# Fitting an antibody to an acidic face of CyaY

Carboxylates are costly to bury: a binder that strips away their water must offer hydrogen bonds or positive charge in return. This site on the iron donor protein CyaY, from a Rickettsiales endosymbiont of Stachyamoeba lipophora, mixes many such groups with a few greasy side chains and a lysine. All structures and binding outcomes here are computed, not measured.

Target: MQMNVIAKAKEEIEVLFDLIDAYDEYEVDLTQGILYIETDFGSYVINVHEVMQELWVSSPKTGAHHFKFDIIQQQWITAKNKELRELFTTELNIKF

Starting antibody Fv: VH: EVQLVQSGAEVKKPGESLKISCKGSGYTLTYSSSGWVRQMPGKGLEWMGIIKLKSGSTRYSPSFQGQVTISADKSISTAYLQWSSLKASDTAMYYCARTNGEPKNFGFWGQGTLVTVSS VL: DIQMTQSPSSLSASVGDRVTITCRASQSVLFLLNWYQQKPGKAPKLLIYAADDLQSGVPSRFSGSGSGTDFTLTISSLQPEDFATYYCQQVRRGGWTFGQGTKVEVK

Folding the sequences together gives this model.
């Protein structure tokens, strides 16, 4: 079975948008497949890199993160084994 | 404790403008959103839109986009709902509501403002 | 645009009955669903948020369950004060759409 990683990435961006928008302190905008999050400490930019088949996050706290989809764990993980949703739990203090 | 007090009932004619208010008190949260809900006589609840009090950012139900304006003055903890030109079909009860510090729920509600639009 | 359909539109019940009300979304709303109670002439009151979290001050006979598209509000033992209209509300995206309501009446 072939996994459609790009479709998975777009789905994850939609989930992030919906969950983060729920918090009154953040301002979120999803435009042309790019998720923008405005916070008191700076701006996040999240997009799908289609060639690399990755989810790319620019964090004002921790810089650039490149997530690949791990089929076994069904998670988005960096090369250093950082998990995508844990990044936002830690940096934005939100729950998934 | 937390109270949302809405402006009083209104009797208006078609074509007139109207701005109703919802003032919060006893509210200690740094961030909150204020929403408006319409209930037509004998009908259910209809979400009209919401405003984040920190940023002033608004979202509207597609049914109400361009029909009303939602605004706020956070310095006095007050949200507003405004029509530029009322129609008889705008006759309804209008509730304001606020988030309770948990994501995406209306934990606090005003008493309602009855708006009657008739000739 | 996400449509919410409640079932049933009304029901008759007696004090002590177990009451179940369902809510179906036209597409997934994750767990972002609330339940409200409204009595005639009164503002709505939040009962359940995030599908299954009980609002402070709400009696434990109220419970919520479900995720995605199918959700249930349960009243384990109906009390006289529970005769009211109940609304679900999705809050995932777009309009924060209410269901059409379920009226719980005395049998």
């Amino acid at each position: 079975m072939q996994m459609n990683v790009i479709a998975k990435a777009k789905e994850e961006i939609e989930v992030l948008f919906d969950l983060i928008d729920a918090y009154d302190e953040y301002e979120v905008d999803l435009t042309q497949g790019i998720l923008y999050i405005e916070t008191d400490f700076g701006s996040y930019v999240i997009n799908v890199h289609e060639v690399m088949q990755e989810l790319w996050v620019s964090s004002p706290k921790t810089g650039a993160h490149h997530f690949k989809f791990d089929i076994i764990q069904q998670q988005w993980i960096t090369a250093k084994n950082k998990e995508l949703r844990e990044l936002f739990t830690t940096e934005l203090n939100i729950k998934f | 404790e937390v109270q949302l007090v809405q402006s009083g009932a209104e009797v208006k004619k078609p074509g007139e403008s109207l701005k109703i208010s919802c003032k919060g008190s006893g509210y200690t949260l740094t961030y909150s959103s204020s929403g408006w809900v319409r209930q037509m006589p004998g009908k259910g609840l209809e979400w009209m839109g919401i405003i984040k009090l920190k940023s002033g950012s608004t979202r509207y139900s597609p049914s109400f986009q361009g029909q009303v304006t939602i605004s706020a003055d956070k310095s006095i903890s007050t949200a507003y709902l405004q029509w530029s030109s009322l129609k008889a079909s705008d006759t309804a009860m209008y509730y304001c509501a606020r988030t309770n510090g948990e994501p995406k729920n209306f934990g606090f509600w005003g008493q309602g403002t009855l708006v009657t639009v008739s000739s | 645009d996400i449509q919410m359909t409640q079932s049933p539109s009304s029901l008759s019940a007696s004090v002590g009955d177990r009451v179940t009300i369902t809510c179906r979304a036209s597409q997934s709303v994750l767990f972002l669903l609330n339940w409200y109670q409204q009595k005639p002439g009164k503002a709505p009151k939040l009962l359940i948020y995030a599908a299954d979290d009980l609002q402070s001050g709400v009696p434990s006979r109220f419970s919520g369950s479900g995720s995605g598209t199918d959700f249930t509000l349960t009243i384990s033992s109906l009390q006289p004060e529970d005769f009211a209209t109940y609304y679900c509300q999705q809050v995932r995206r777009g309009g924060w759409t209410f269901g059409q309501g379920t009226k719980v009446e005395v049998k």

Binder residues carry HC (heavy chain) or LC (light chain), while unprefixed residues are the target's. Numbering is sequential along each chain. Each round is compared with the reference, the best design so far.

## HC S33L + K104D

HC S33 hydrogen-bonds to D24, while HC K104 bonds to the D18 backbone and rests against A22. What happens with leucine and aspartate in their places?

The design ranks far worse, and the model cannot place it reliably. Losing a hydroxyl and adding negative charge near carboxylates could both hurt, but their effects cannot be separated.

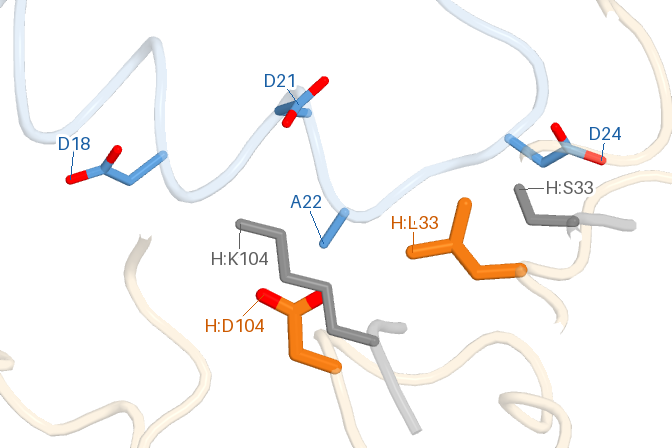
HC S33L + K104D near D18, D21, A22 and D24, with old side chains gray, new ones orange and target residues blue. These views use one predicted model apiece and draw its polar contacts as dashes; the discussion ignores those that don't recur across predictions.

## LC F31I

LC F31, in CDR-L1, lies against L19 on the target's helix. How does a smaller, branched side chain fare?

It ranks far better and becomes the reference. LC I31 touches both L19 and K95, LC A50 gains packing and a backbone hydrogen bond with K95, and HC K52 switches its salt bridge from D21 to E27. Isoleucine probably lets the light chain settle against the target's C-terminal end.

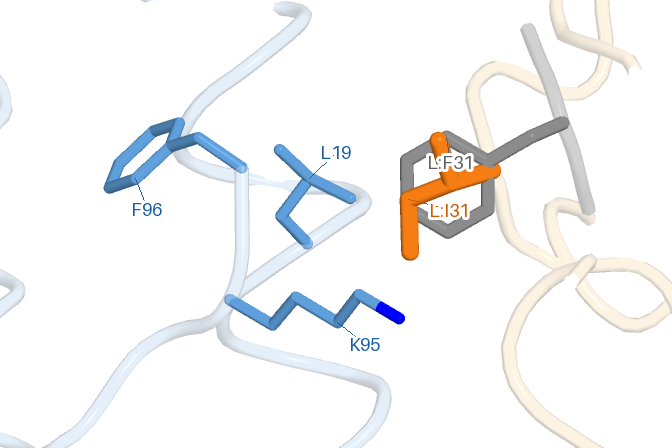
LC F31I beside L19, K95 and F96.

## HC S32R + LC L32W

HC S32 grazes D24, and LC L32 presses against D18 and L19. Is there room for larger residues at both?

By the model, this pair is far less likely to bind. HC R32 forms a salt bridge with D24, but LC W32 touches only L19, and the HC Y31 bond to D40 disappears. Added bulk may shift the fit, though either mutation could be responsible.

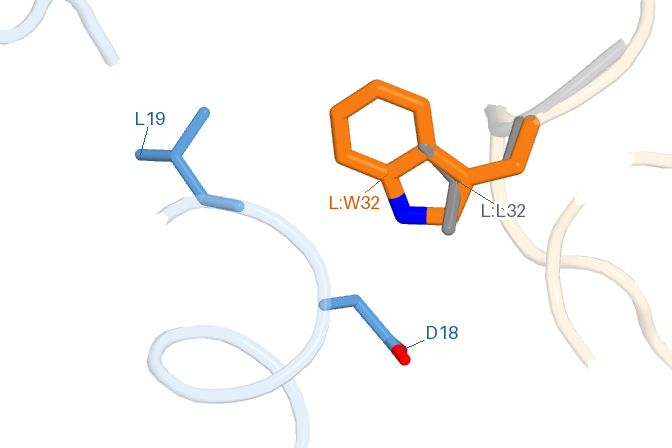
LC L32W near D18 and L19, with the old binder laid onto the new pose.

## HC S32N

What if HC S32, with its glancing contact on D24, becomes asparagine?

The ranking hardly moves, so serine stays. Asparagine also just brushes D24, suggesting that a small polar residue here contributes little.

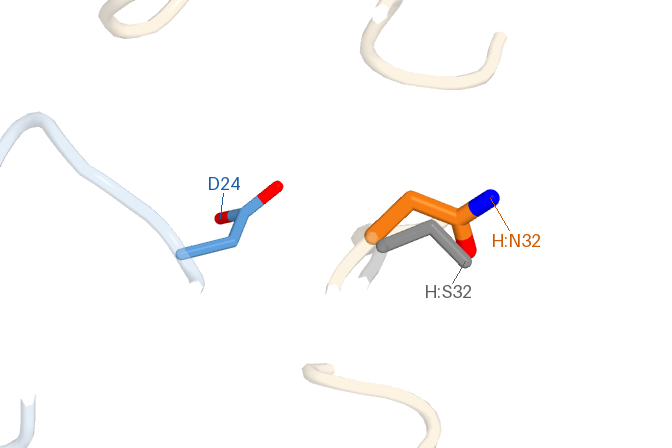
HC S32N near D24.

## LC A50G

LC A50, in CDR-L2, sits against K95 and hydrogen-bonds to it through the backbone. Does its methyl group matter?

Glycine ranks worse. The hydrogen bond survives but the packing goes, so the methyl probably supplies useful contact with the lysine.

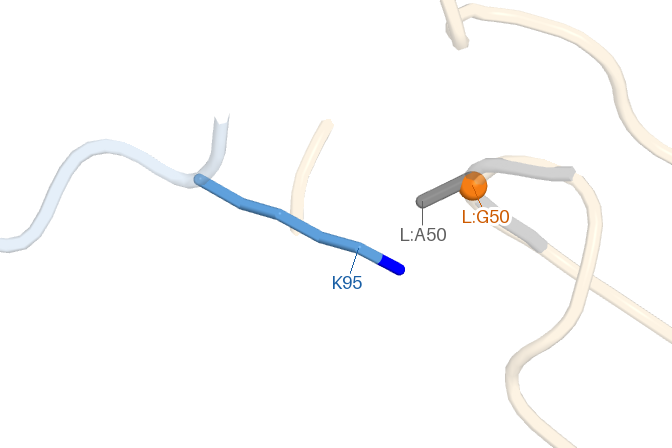
LC A50G beside K95.

## LC D52W

LC D52 forms a salt bridge with K95. Can a broad aromatic ring serve instead?

The design ranks far worse. Tryptophan finds no lasting contact, and LC I31 loses touch with L19. The acid likely helps hold this edge of the interface in position.

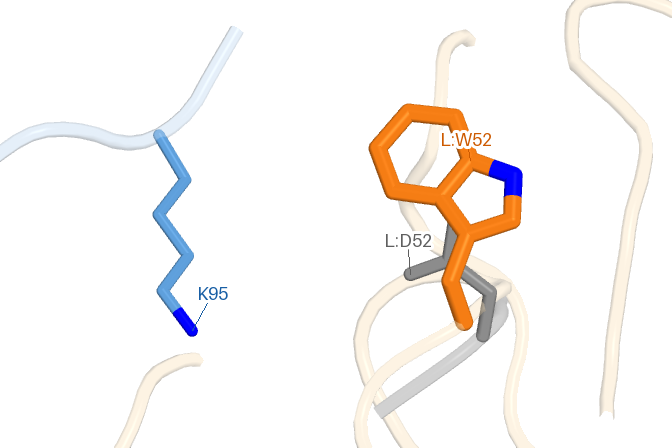
LC D52W near K95.

## HC E102G

HC E102, in CDR-H3, makes only faint contact with A22. What does removing its side chain do?

The result ranks better and becomes the reference. Glycine merely skims A22 and Y23, but HC K104 moves its salt bridge from D21 to D24, and HC S33 gains a backbone bond to D24. Less charge repulsion or a more pliable loop could explain the gain.

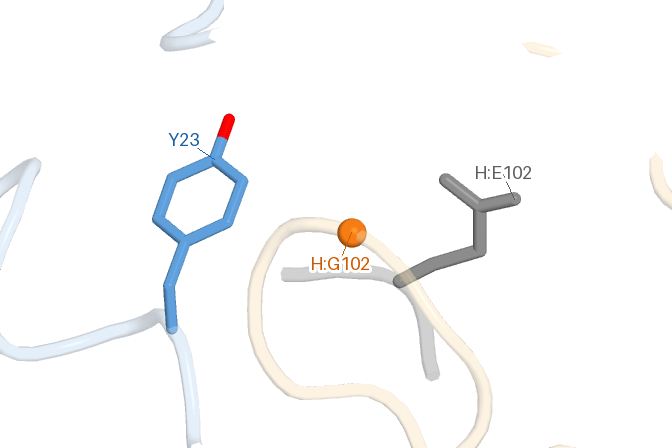
HC E102G near Y23.

## LC I31F

LC I31 now nestles against L19, K95 and F96. How does phenylalanine do in this updated setting?

It is far less likely to bind, by the model. The ring reaches the same residues, but LC A50 no longer lies against K95. Both directions of this swap suggest that shape matters more here than hydrophobic size.

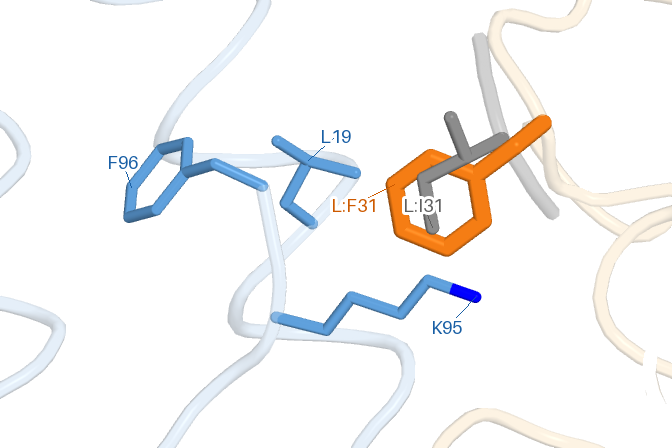
LC I31F among L19, K95 and F96.

## LC R93K

LC R93, in CDR-L3, forms salt bridges with E14 and D18 and leans on D18. Will lysine do the same job?

The two rank about level, and arginine stays. Lysine keeps only the D18 bridge, so the link to E14 appears dispensable.

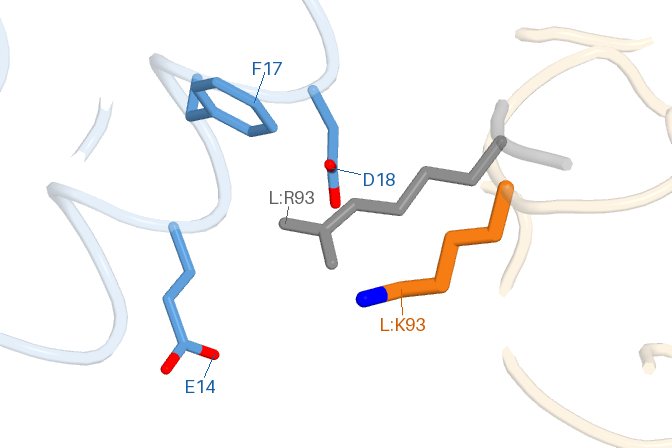
LC R93K near E14, F17 and D18.

## LC V91I

LC V91 has no persistent contact with the target. Does an extra carbon change anything?

The ranking is essentially unchanged, and valine remains. Isoleucine just reaches A22, probably too lightly to matter.

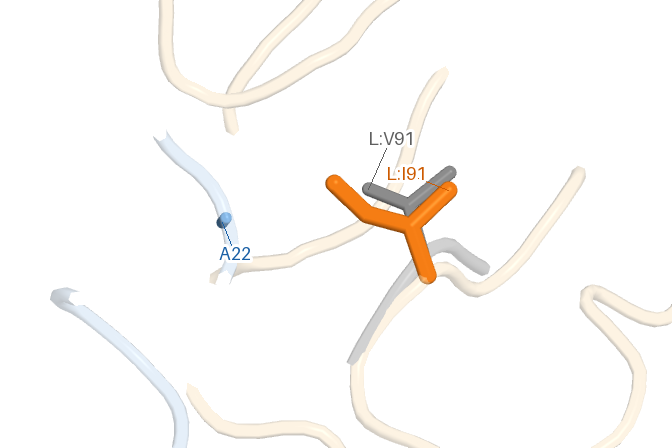
LC V91I near A22.

## HC Y31I + S33M

In CDR-H1, HC Y31 lies against E25 and hydrogen-bonds to D40, while HC S33 bonds to D24. How do two nonpolar replacements fare?

Together they rank far worse. Both only graze D24, and the salt bridges from HC R59 to D21 and HC K104 to D24 vanish. The acidic loop likely misses its hydroxyl partners, though neither mutation is tested alone.

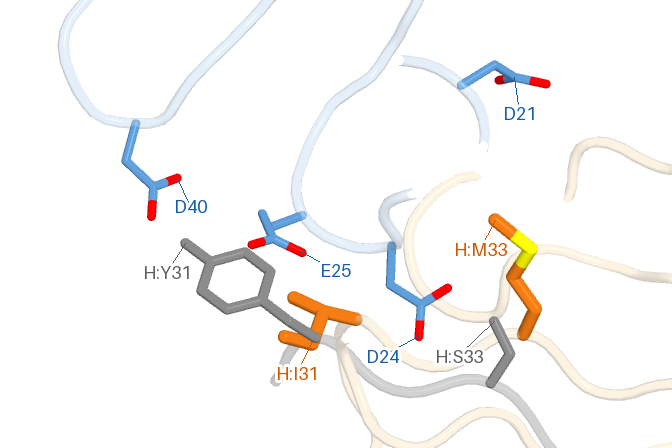
HC Y31I + S33M near D21, D24, E25 and D40.

## HC G102I + K104L

HC G102 skims A22 and Y23. HC K104 forms a salt bridge with D24 and meets A22 through packing and a backbone bond. What comes of a greasier CDR-H3?

This version ranks worse. HC I102 rests against Y23 and HC L104 keeps the A22 contacts, but the salt bridge is gone. Lost charge, a stiffer loop or both may outweigh the new packing.

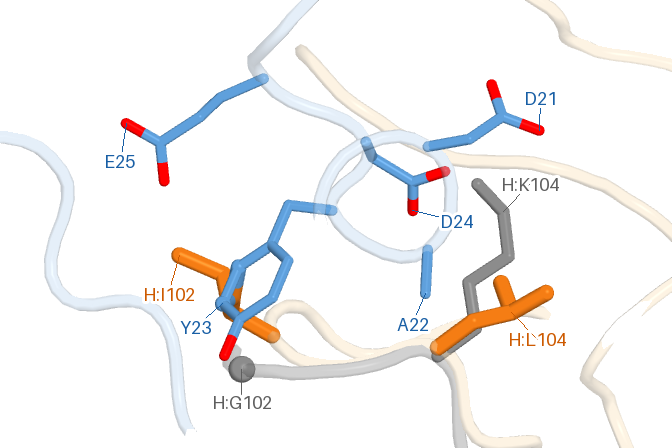
HC G102I + K104L near D21, A22, Y23, D24 and E25.

## LC D52P

Can compact, rigid proline replace LC D52, the salt-bridge partner of K95?

The model finds it far less likely to bind. Proline makes no stable contact, LC A50 loses its bond to K95, and LC I31 again parts from L19. Since proline and tryptophan both do poorly, the missing carboxylate is the likeliest shared cause.

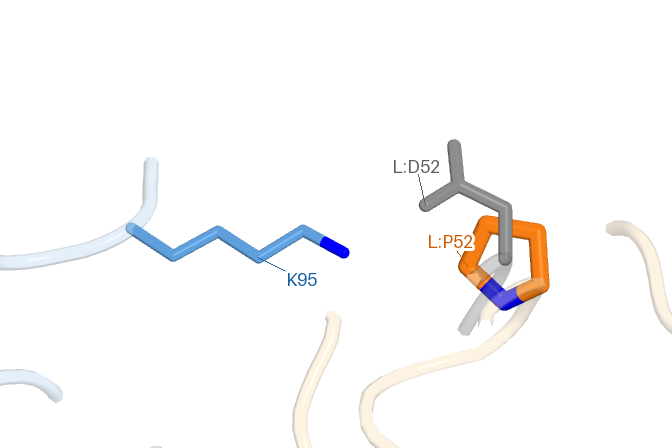
LC D52P near K95.

## LC L30N

LC L30 covers V15 and L19. What does a polar side chain of similar size do?

It ranks about the same, so leucine is retained. Asparagine keeps the L19 contact and gives up V15, which seems to matter little.

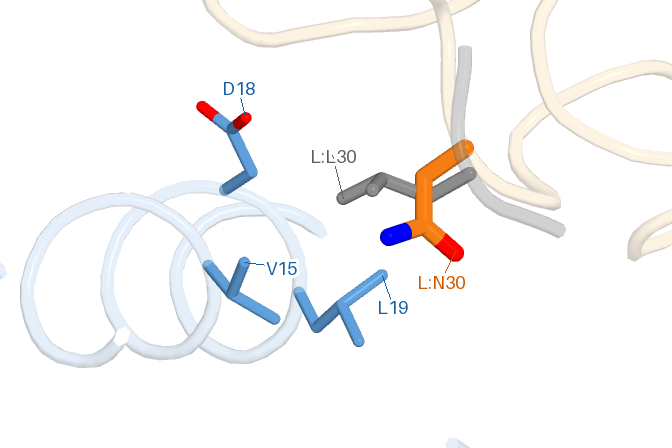
LC L30N near V15, D18 and L19.

## HC T99F

HC T99, in CDR-H3, hydrogen-bonds to D24. How does a ring compare with its hydroxyl?

Phenylalanine ranks worse. It presses against D24 without bonding to it, and HC R59 and HC K104 lose their salt bridges. It probably shields the carboxylate from water while offering little in return.

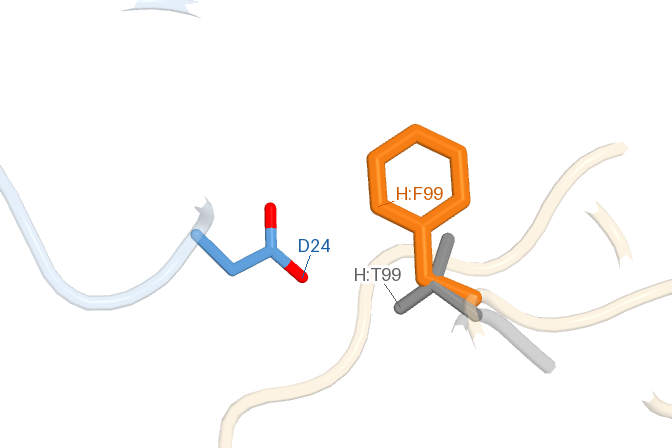
HC T99F beside D24.

## HC K104R + LC R93K

HC K104 engages A22 and D24, while LC R93 pairs with E14 and D18. What follows from exchanging these basic residues?

The pair ranks better and becomes the reference. HC R104 keeps the A22 contacts and trades D24 for D21, forming a salt bridge and bonding to its backbone. HC P103 gains contact with A22, while LC K93 only brushes D18. Because LC R93K alone makes no clear difference, HC K104R probably supplies the gain, perhaps because its broad guanidinium group can donate several hydrogen bonds.

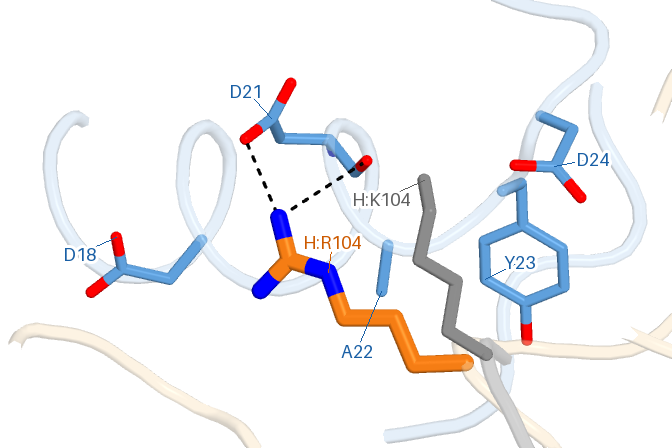
HC K104R near D18, D21, A22, Y23 and D24.

## The resulting design

The best design carries HC E102G + K104R and LC F31I + R93K. It ranks far better than the start, with a confidently predicted interface.

Its sequence: VH: EVQLVQSGAEVKKPGESLKISCKGSGYTLTYSSSGWVRQMPGKGLEWMGIIKLKSGSTRYSPSFQGQVTISADKSISTAYLQWSSLKASDTAMYYCARTNGGPRNFGFWGQGTLVTVSS VL: DIQMTQSPSSLSASVGDRVTITCRASQSVLILLNWYQQKPGKAPKLLIYAADDLQSGVPSRFSGSGSGTDFTLTISSLQPEDFATYYCQQVRKGGWTFGQGTKVEVK

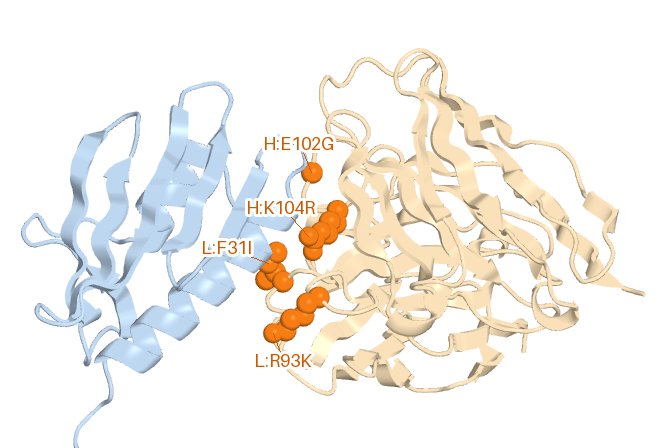
The whole complex, with the target pale blue, the binder pale orange and side chains that differ from the start as orange spheres.

## What this target wants

Along the acidic stretch, the predictions favor hydrogen-bond donors and well-placed positive charge. Hydroxyls at HC S33 and HC T99 serve D24, and HC Y31 serves D40. Arginine at HC 104 joins HC R59 on D21, with glycine preferred nearby at HC 102. HC K52 pairs with E27 and LC R92 with D18, though neither is varied here.

Around L19, K95 and F96, they favor compact hydrophobic groups and a matching acid: isoleucine at LC 31, alanine at LC 50 and aspartate at LC 52. LC 30, LC 91 and LC 93 tolerate the modest changes tried, as does HC 32 with asparagine.

The predictions argue against phenylalanine at LC 31, removing the LC 52 carboxylate, acids at the tip of CDR-H3, and nonpolar replacements for the donors around D24.